Biochemist: The target is ferredoxin from Pyrobaculum islandicum.

Target sequence: MAELAKYERVVIDQDICISCGACVAACPYQALELDENGKSRLIWEKCKDDFSCVAVCPVKAISKASEATPEAKAKKGWYRFGKSLTPEEQKAFEEWKTKYGITAPPV

Starting minibinder: SEWDFLREFFRGIRSKDFRELLKNEDLKKAYIEFVKDFMKVVEEKGLSEEMKRKARDFEREFIAVVKRGKDGNPEEAARELMRLMKDFMRSIQQ

Modelled complex:
């Protein structure tokens, strides 16, 4: 069942990120990590629309996907999968990209 | 730039050993609040040379406490880190 399709998730503008790690500490689903450059990165399938990461980001680098700018949605590097997706989950991912105008590829 | 200083500062205090200490829920809450409060001060006052010096002194002390927690008592280290963050904030909010 493609329950992953119901979550809006977040978009992360890594150019704004100051590498503080507050978003990683705040997320109860461990859906966020810091990448090799210390930048916040979303683990797509773990996000369940908690949005603590949005609330705690002191520089507003993280936005709900519906509220993020097209520029942020197009940048590379800010999300990845933490697992191999089933065909149903892959369909949910493609629907998510279409619904929220996400043009960036996953890492 | 101010952004470069902030990134280096947070990279310095955000170690693997500190990440383990953040399993302490009180420290986790304090760190999240600290980040918010510090960045609010930076937004309101800018990042003066005096503030940079205080931040570097804080970073040095922070790292030393984290090392002691790794080698000894993590609960006491967490309490010390919370005190350090509070004292630092008081020193820059005047």

Structural biologist: Every structure and binding outcome here is a prediction, with no measurement behind it.

Biochemist: What happens with the binder carrying glycine in place of Asp26, isoleucine in place of Val35 and glutamate in place of Asp57?

Structural biologist: Predicted affinity is lower, so the start remains the working design. In helix 3, Ile35 meets the target's Cys20, Ala22 and Pro58 just as valine does, but the binder's Ile32 loses target Val56. Positions 26 and 57 have no lasting target contact. Glycine may loosen the helix, though no swap is isolated.

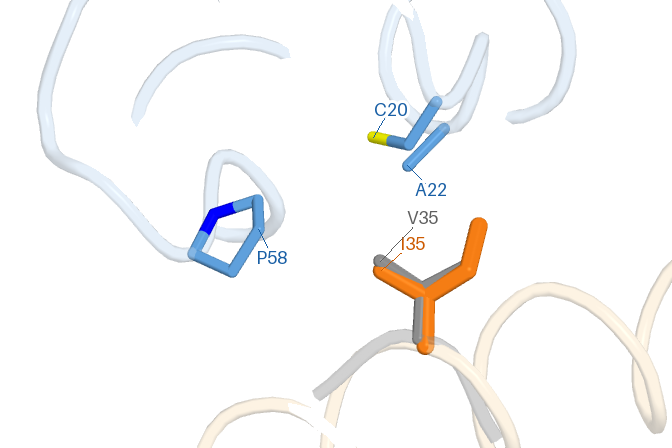
Isoleucine (orange) in place of the binder's Val35 (gray), with target Cys20, Ala22 and Pro58 (blue). In every panel, a dashed line is a polar contact in that particular model; only those that persist from model to model count as bonds in the text.

Biochemist: And arginine in place of Trp3?

Structural biologist: That is predicted to be advantageous, and it joins the working design. In helix 1, tryptophan hydrogen-bonds to the target's Ile16 backbone and leans on its Ile18 and Val59. Arginine instead bonds to the target's Asp15 backbone, while binder Leu6 reaches target Ile18. Removing the bulky ring may let the helix settle better.

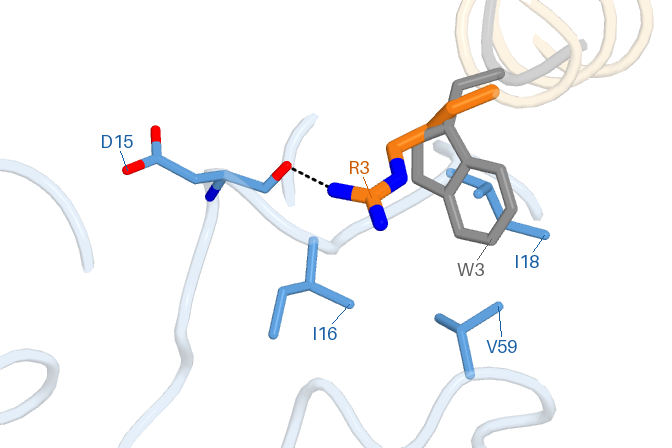
Arginine in place of Trp3, with target Asp15, Ile16, Ile18 and Val59.

Biochemist: What about valine in place of Arg7, leucine in place of Lys28 and methionine in place of Tyr31?

Structural biologist: Computed binding goes down sharply, with no reliable placement of the binder, so nothing is kept. In the working design, Arg7 bonds to the target backbone at Asp15 and Cys17, Tyr31 does so at Cys20, and Lys28 touches target Ala25. The hydrophobic replacements cannot donate those bonds, a plausible cause.

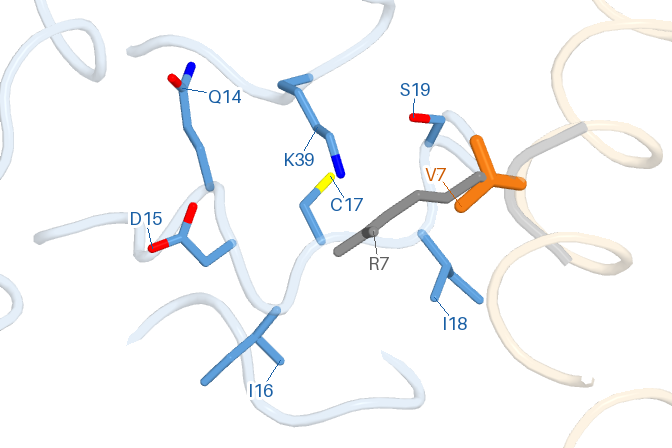
Valine in place of Arg7, with target Asp15, Cys17, Ile18 and Lys39.

Biochemist: How about tryptophan in place of Tyr31, with tyrosine in place of both Val35 and Met39?

Structural biologist: This round is predicted to be very damaging and is dropped. The original helix 3 residues cover the target's Ile18, Cys20, Ala22 and Pro58. Larger rings may not fit there, but the new complex is too uncertain to tell.

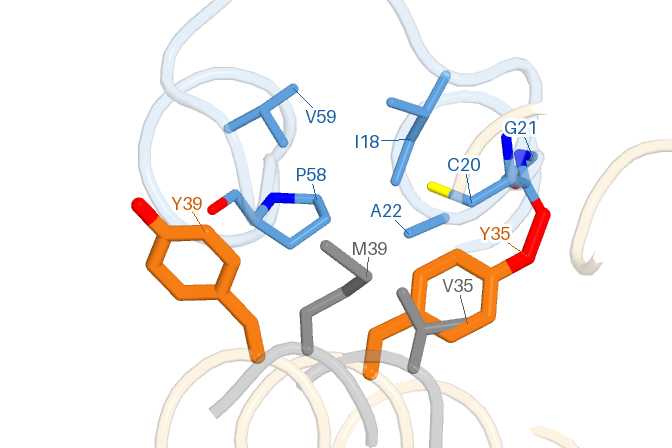
Tyrosines in place of Val35 and Met39, with target Ile18, Cys20, Ala22 and Pro58.

Biochemist: And proline in place of Glu25?

Structural biologist: It is predicted to be tolerated, without a gain, so Glu25 stays. Neither side chain at this helix 3 position steadily touches the target.

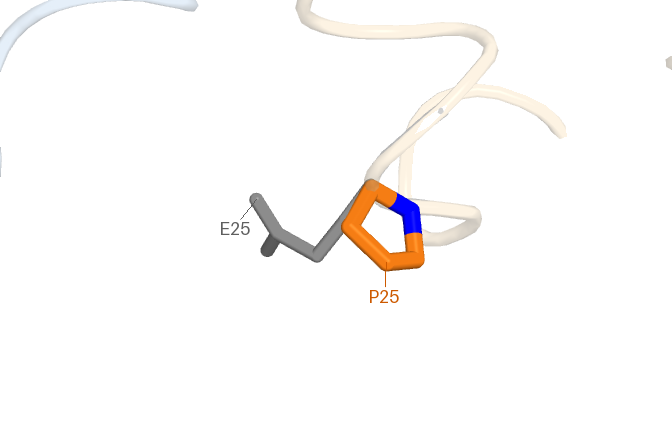
Proline in place of Glu25, with no target residue close enough to draw.

Biochemist: What comes of valine in place of Phe10, serine in place of Arg14 and methionine in place of Ile32?

Structural biologist: Predicted affinity is far lower, and the working design stands. Phe10 covers target Ile18, Ser19 and Cys20; loop residue Arg14 bonds to that cysteine's backbone; Ile32 rests against target Ala25, Ala26 and Val56. Shrinking the first two probably removes support, although no dependable arrangement emerges to show it.

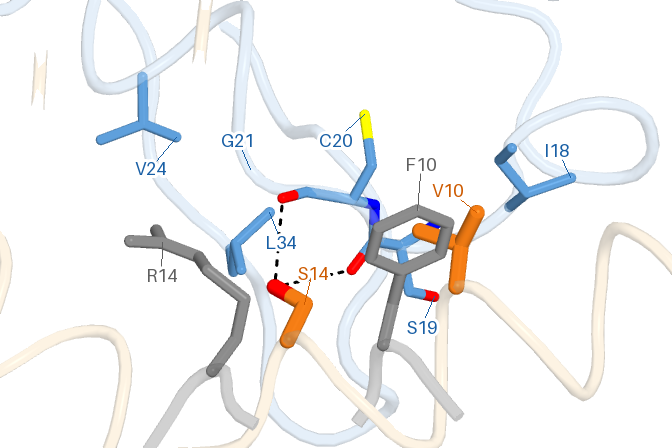
Serine in place of Arg14 and valine in place of Phe10, with target Ile18, Ser19, Cys20 and Gly21.

Biochemist: And methionine in place of Arg7, valine in place of Phe10 and threonine in place of Arg11?

Structural biologist: Together they are expected to reduce affinity greatly, and are discarded. Met7 keeps only target Ile18, Val10 keeps only target Cys20, and Thr11 has no steady partner. The replaced arginines' bonds to the target backbone at Asp15, Cys17 and Asn37 disappear. Binder Arg3 gains backbone bonds, apparently without compensating.

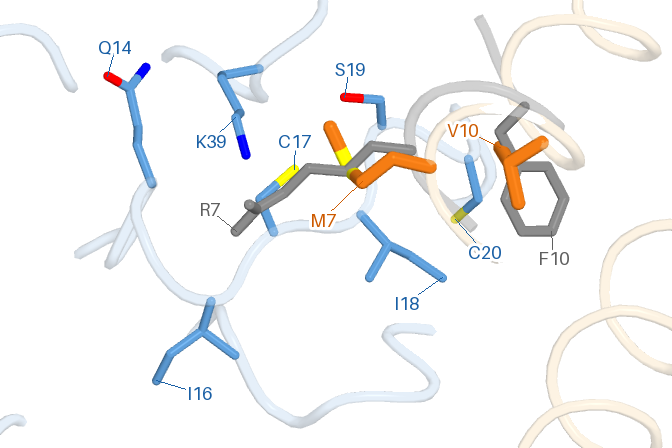
Methionine in place of Arg7 and valine in place of Phe10, with target Cys17, Ile18, Ser19 and Cys20.

Biochemist: What about methionine in place of Arg14, valine in place of Ile32 and alanine in place of Glu75?

Structural biologist: Computed binding goes up slightly, and all three carry forward. Met14 gives up the bond to target Cys20 but touches the target's Gly21 and Leu34, the latter a reasonable hydrophobic partner. Val32 keeps target Val56 and loses the two alanines, while position 75, in helix 5, makes no lasting contact. Which swap helps is unclear.

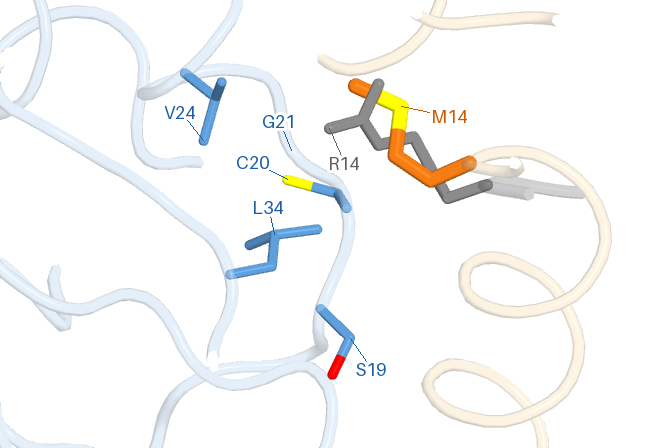
Methionine in place of Arg14, with target Cys20, Gly21 and Leu34.

Biochemist: How about tyrosine in place of Arg7, isoleucine in place of Val32 and isoleucine in place of Met39?

Structural biologist: Predicted affinity is slightly higher, making this the working design. Tyr7 lies against target Ile18, Ser19 and Lys39, trading arginine's backbone bonds for one to target Asn37. Ile32 regains target Ala25 and Ala26, and Ile39 keeps methionine's target partners, Ile18 and Pro58. Fuller hydrophobic coverage may contribute.

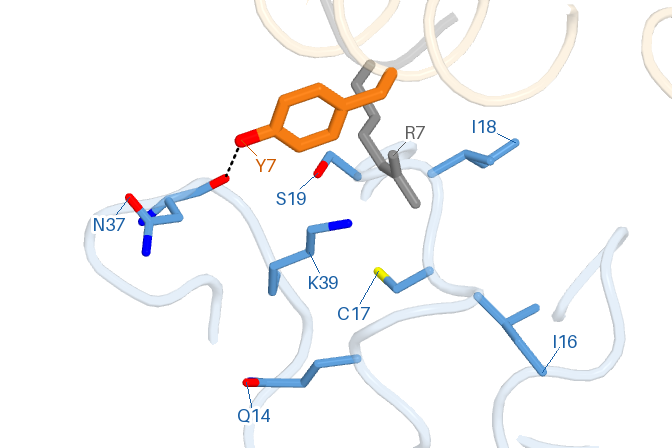
Tyrosine in place of Arg7, with target Ile18, Ser19, Asn37 and Lys39.

Biochemist: And leucine in place of Arg11?

Structural biologist: Computed binding hardly moves, so Arg11 stays. Arginine sits against target Ser19, Asn37 and Gly38 and bonds to that asparagine's backbone; leucine merely grazes them. The bond seems dispensable here.

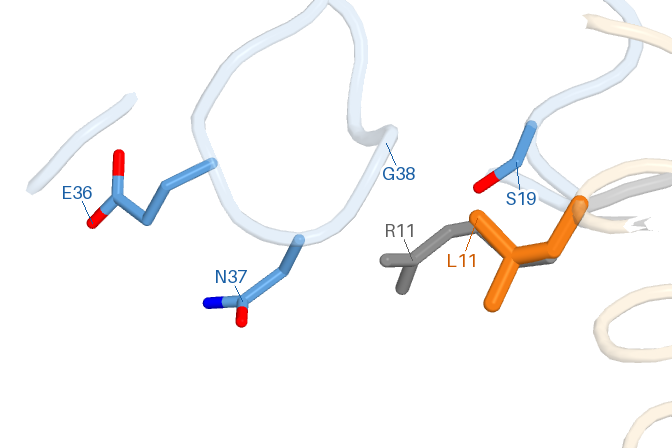
Leucine in place of Arg11, with target Ser19, Asn37 and Gly38.

Biochemist: What comes of histidine in place of Met14, tryptophan in place of Ile32 and methionine in place of Ile39?

Structural biologist: Predicted affinity is much lower, and none is kept. His14 adds a backbone bond to target Cys20, and Met39 retains the same partners. However, Trp32 loses target Val56, and binder Arg3 loses target Asp15 and Ile16. The large ring might shift the binder, though the round cannot establish that.

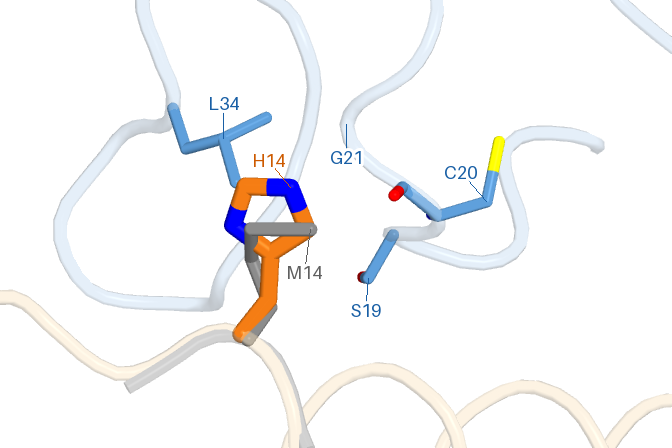
Histidine in place of Met14, with target Cys20, Gly21 and Leu34.

Biochemist: And proline in place of Arg3, arginine in place of Tyr7 and methionine in place of Ile39?

Structural biologist: The set is predicted to be tolerated, with no gain, and is not adopted. Pro3 has no steady target contact, Arg7 touches only the target's similarly charged Lys39, and Met39 keeps target Ile18 and Pro58. Binder Met14 and Val35 regain target Gly21 and Ala22, respectively, but the contacts don't clearly explain why the losses cost so little.

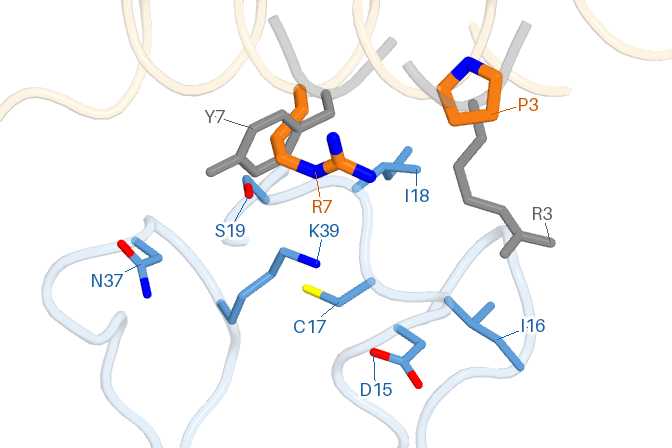
Arginine in place of Tyr7 and proline in place of Arg3, with target Asp15, Ile16, Asn37 and Lys39.

Biochemist: What about arginine in place of Tyr7 alone?

Structural biologist: Predicted affinity is about the same, and Tyr7 stays. Arginine exchanges the bond to target Asn37 for bonds to the target's Asp15 and Cys17 backbone, despite its positive Lys39 nearby. These appear to be comparable ways of holding the target's loops.

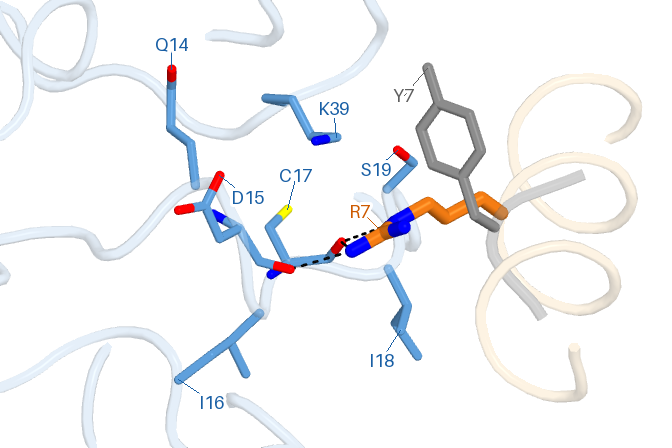
Arginine in place of Tyr7, with target Asp15, Cys17, Ile18 and Lys39.

Biochemist: And phenylalanine in place of Tyr7, serine in place of Arg11 and tyrosine in place of Val35?

Structural biologist: Computed binding goes down steeply, leaving no trustworthy complex, so the swaps are dropped. Tyr7 and Arg11 both bond to target Asn37, whereas phenylalanine lacks the hydroxyl and serine may be too short. Tyr35 could also crowd valine's spot against target Cys20 and Pro58.

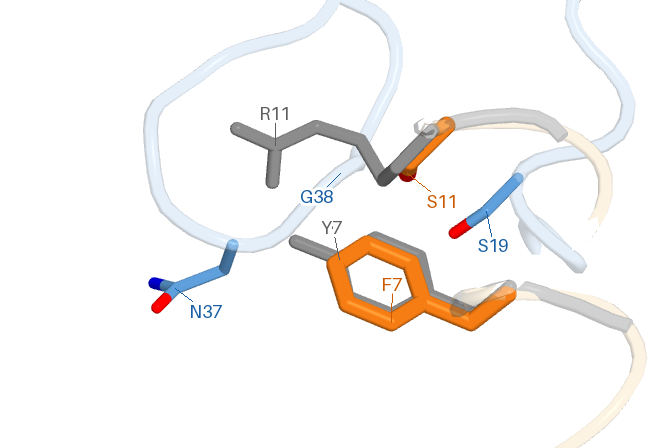
Phenylalanine in place of Tyr7 and serine in place of Arg11, with the old binder overlaid on the new pose beside target Ser19, Asn37 and Gly38.

Biochemist: How about arginine in place of Tyr7, methionine in place of Ile39 and lysine in place of Arg68?

Structural biologist: They are expected to leave affinity essentially unchanged, and the working design stands. Arg7 again bonds to target Asp15 and Cys17, while the bonds from binder positions 7 and 11 to target Asn37 vanish. Met39 matches isoleucine's contacts, and position 68, in helix 4, has no steady target partner.

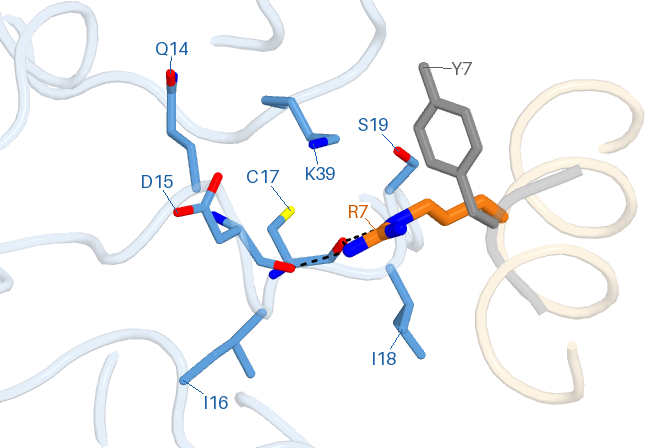
Arginine in place of Tyr7, near target Asp15, Cys17 and Lys39.

Biochemist: Which design comes out best, and what does this target want?

Structural biologist: The working design with Arg3, Tyr7, Met14, Ile39 and Ala75, whose predicted affinity is far higher than the start's: SERDFLYEFFRGIMSKDFRELLKNEDLKKAYIEFVKDFIKVVEEKGLSEEMKRKARDFEREFIAVVKRGKDGNPAEAARELMRLMKDFMRSIQQ

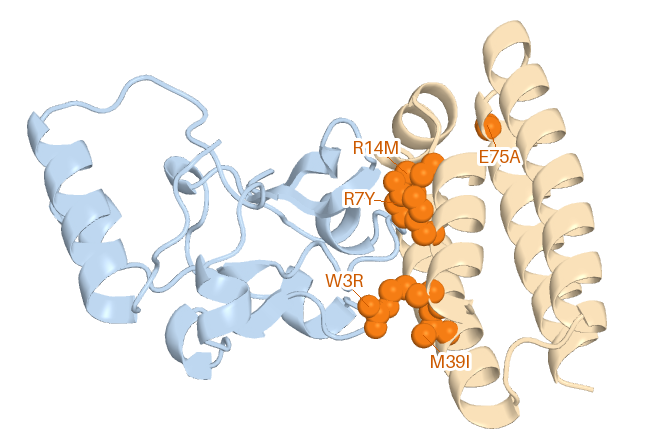
The final complex, with the target pale blue, the binder pale orange and side chains that differ from the start as orange spheres.

Structural biologist: The predictions favor hydrophobic coverage combined with hydrogen bonds to the backbone of the target's loops. On binder helix 1, that means Phe10 over target Ile18 to Cys20, and a long hydrogen-bond donor, tyrosine or arginine, at position 7. Position 3 prefers arginine to tryptophan, the only gain traced to a single swap, while position 11 accepts arginine or leucine. Loop residue Met14 reaches target Leu34.

On helix 3, they favor Tyr31 bonding to target Cys20, with moderately sized hydrophobic residues alongside: Ile32 against target Ala25, Ala26 and Val56, and both Val35 and isoleucine or methionine at 39 against target Pro58. They argue against large aromatics at binder positions 32, 35 and 39, and against shrinking Phe10 or replacing Tyr31, though each warning comes from combined swaps.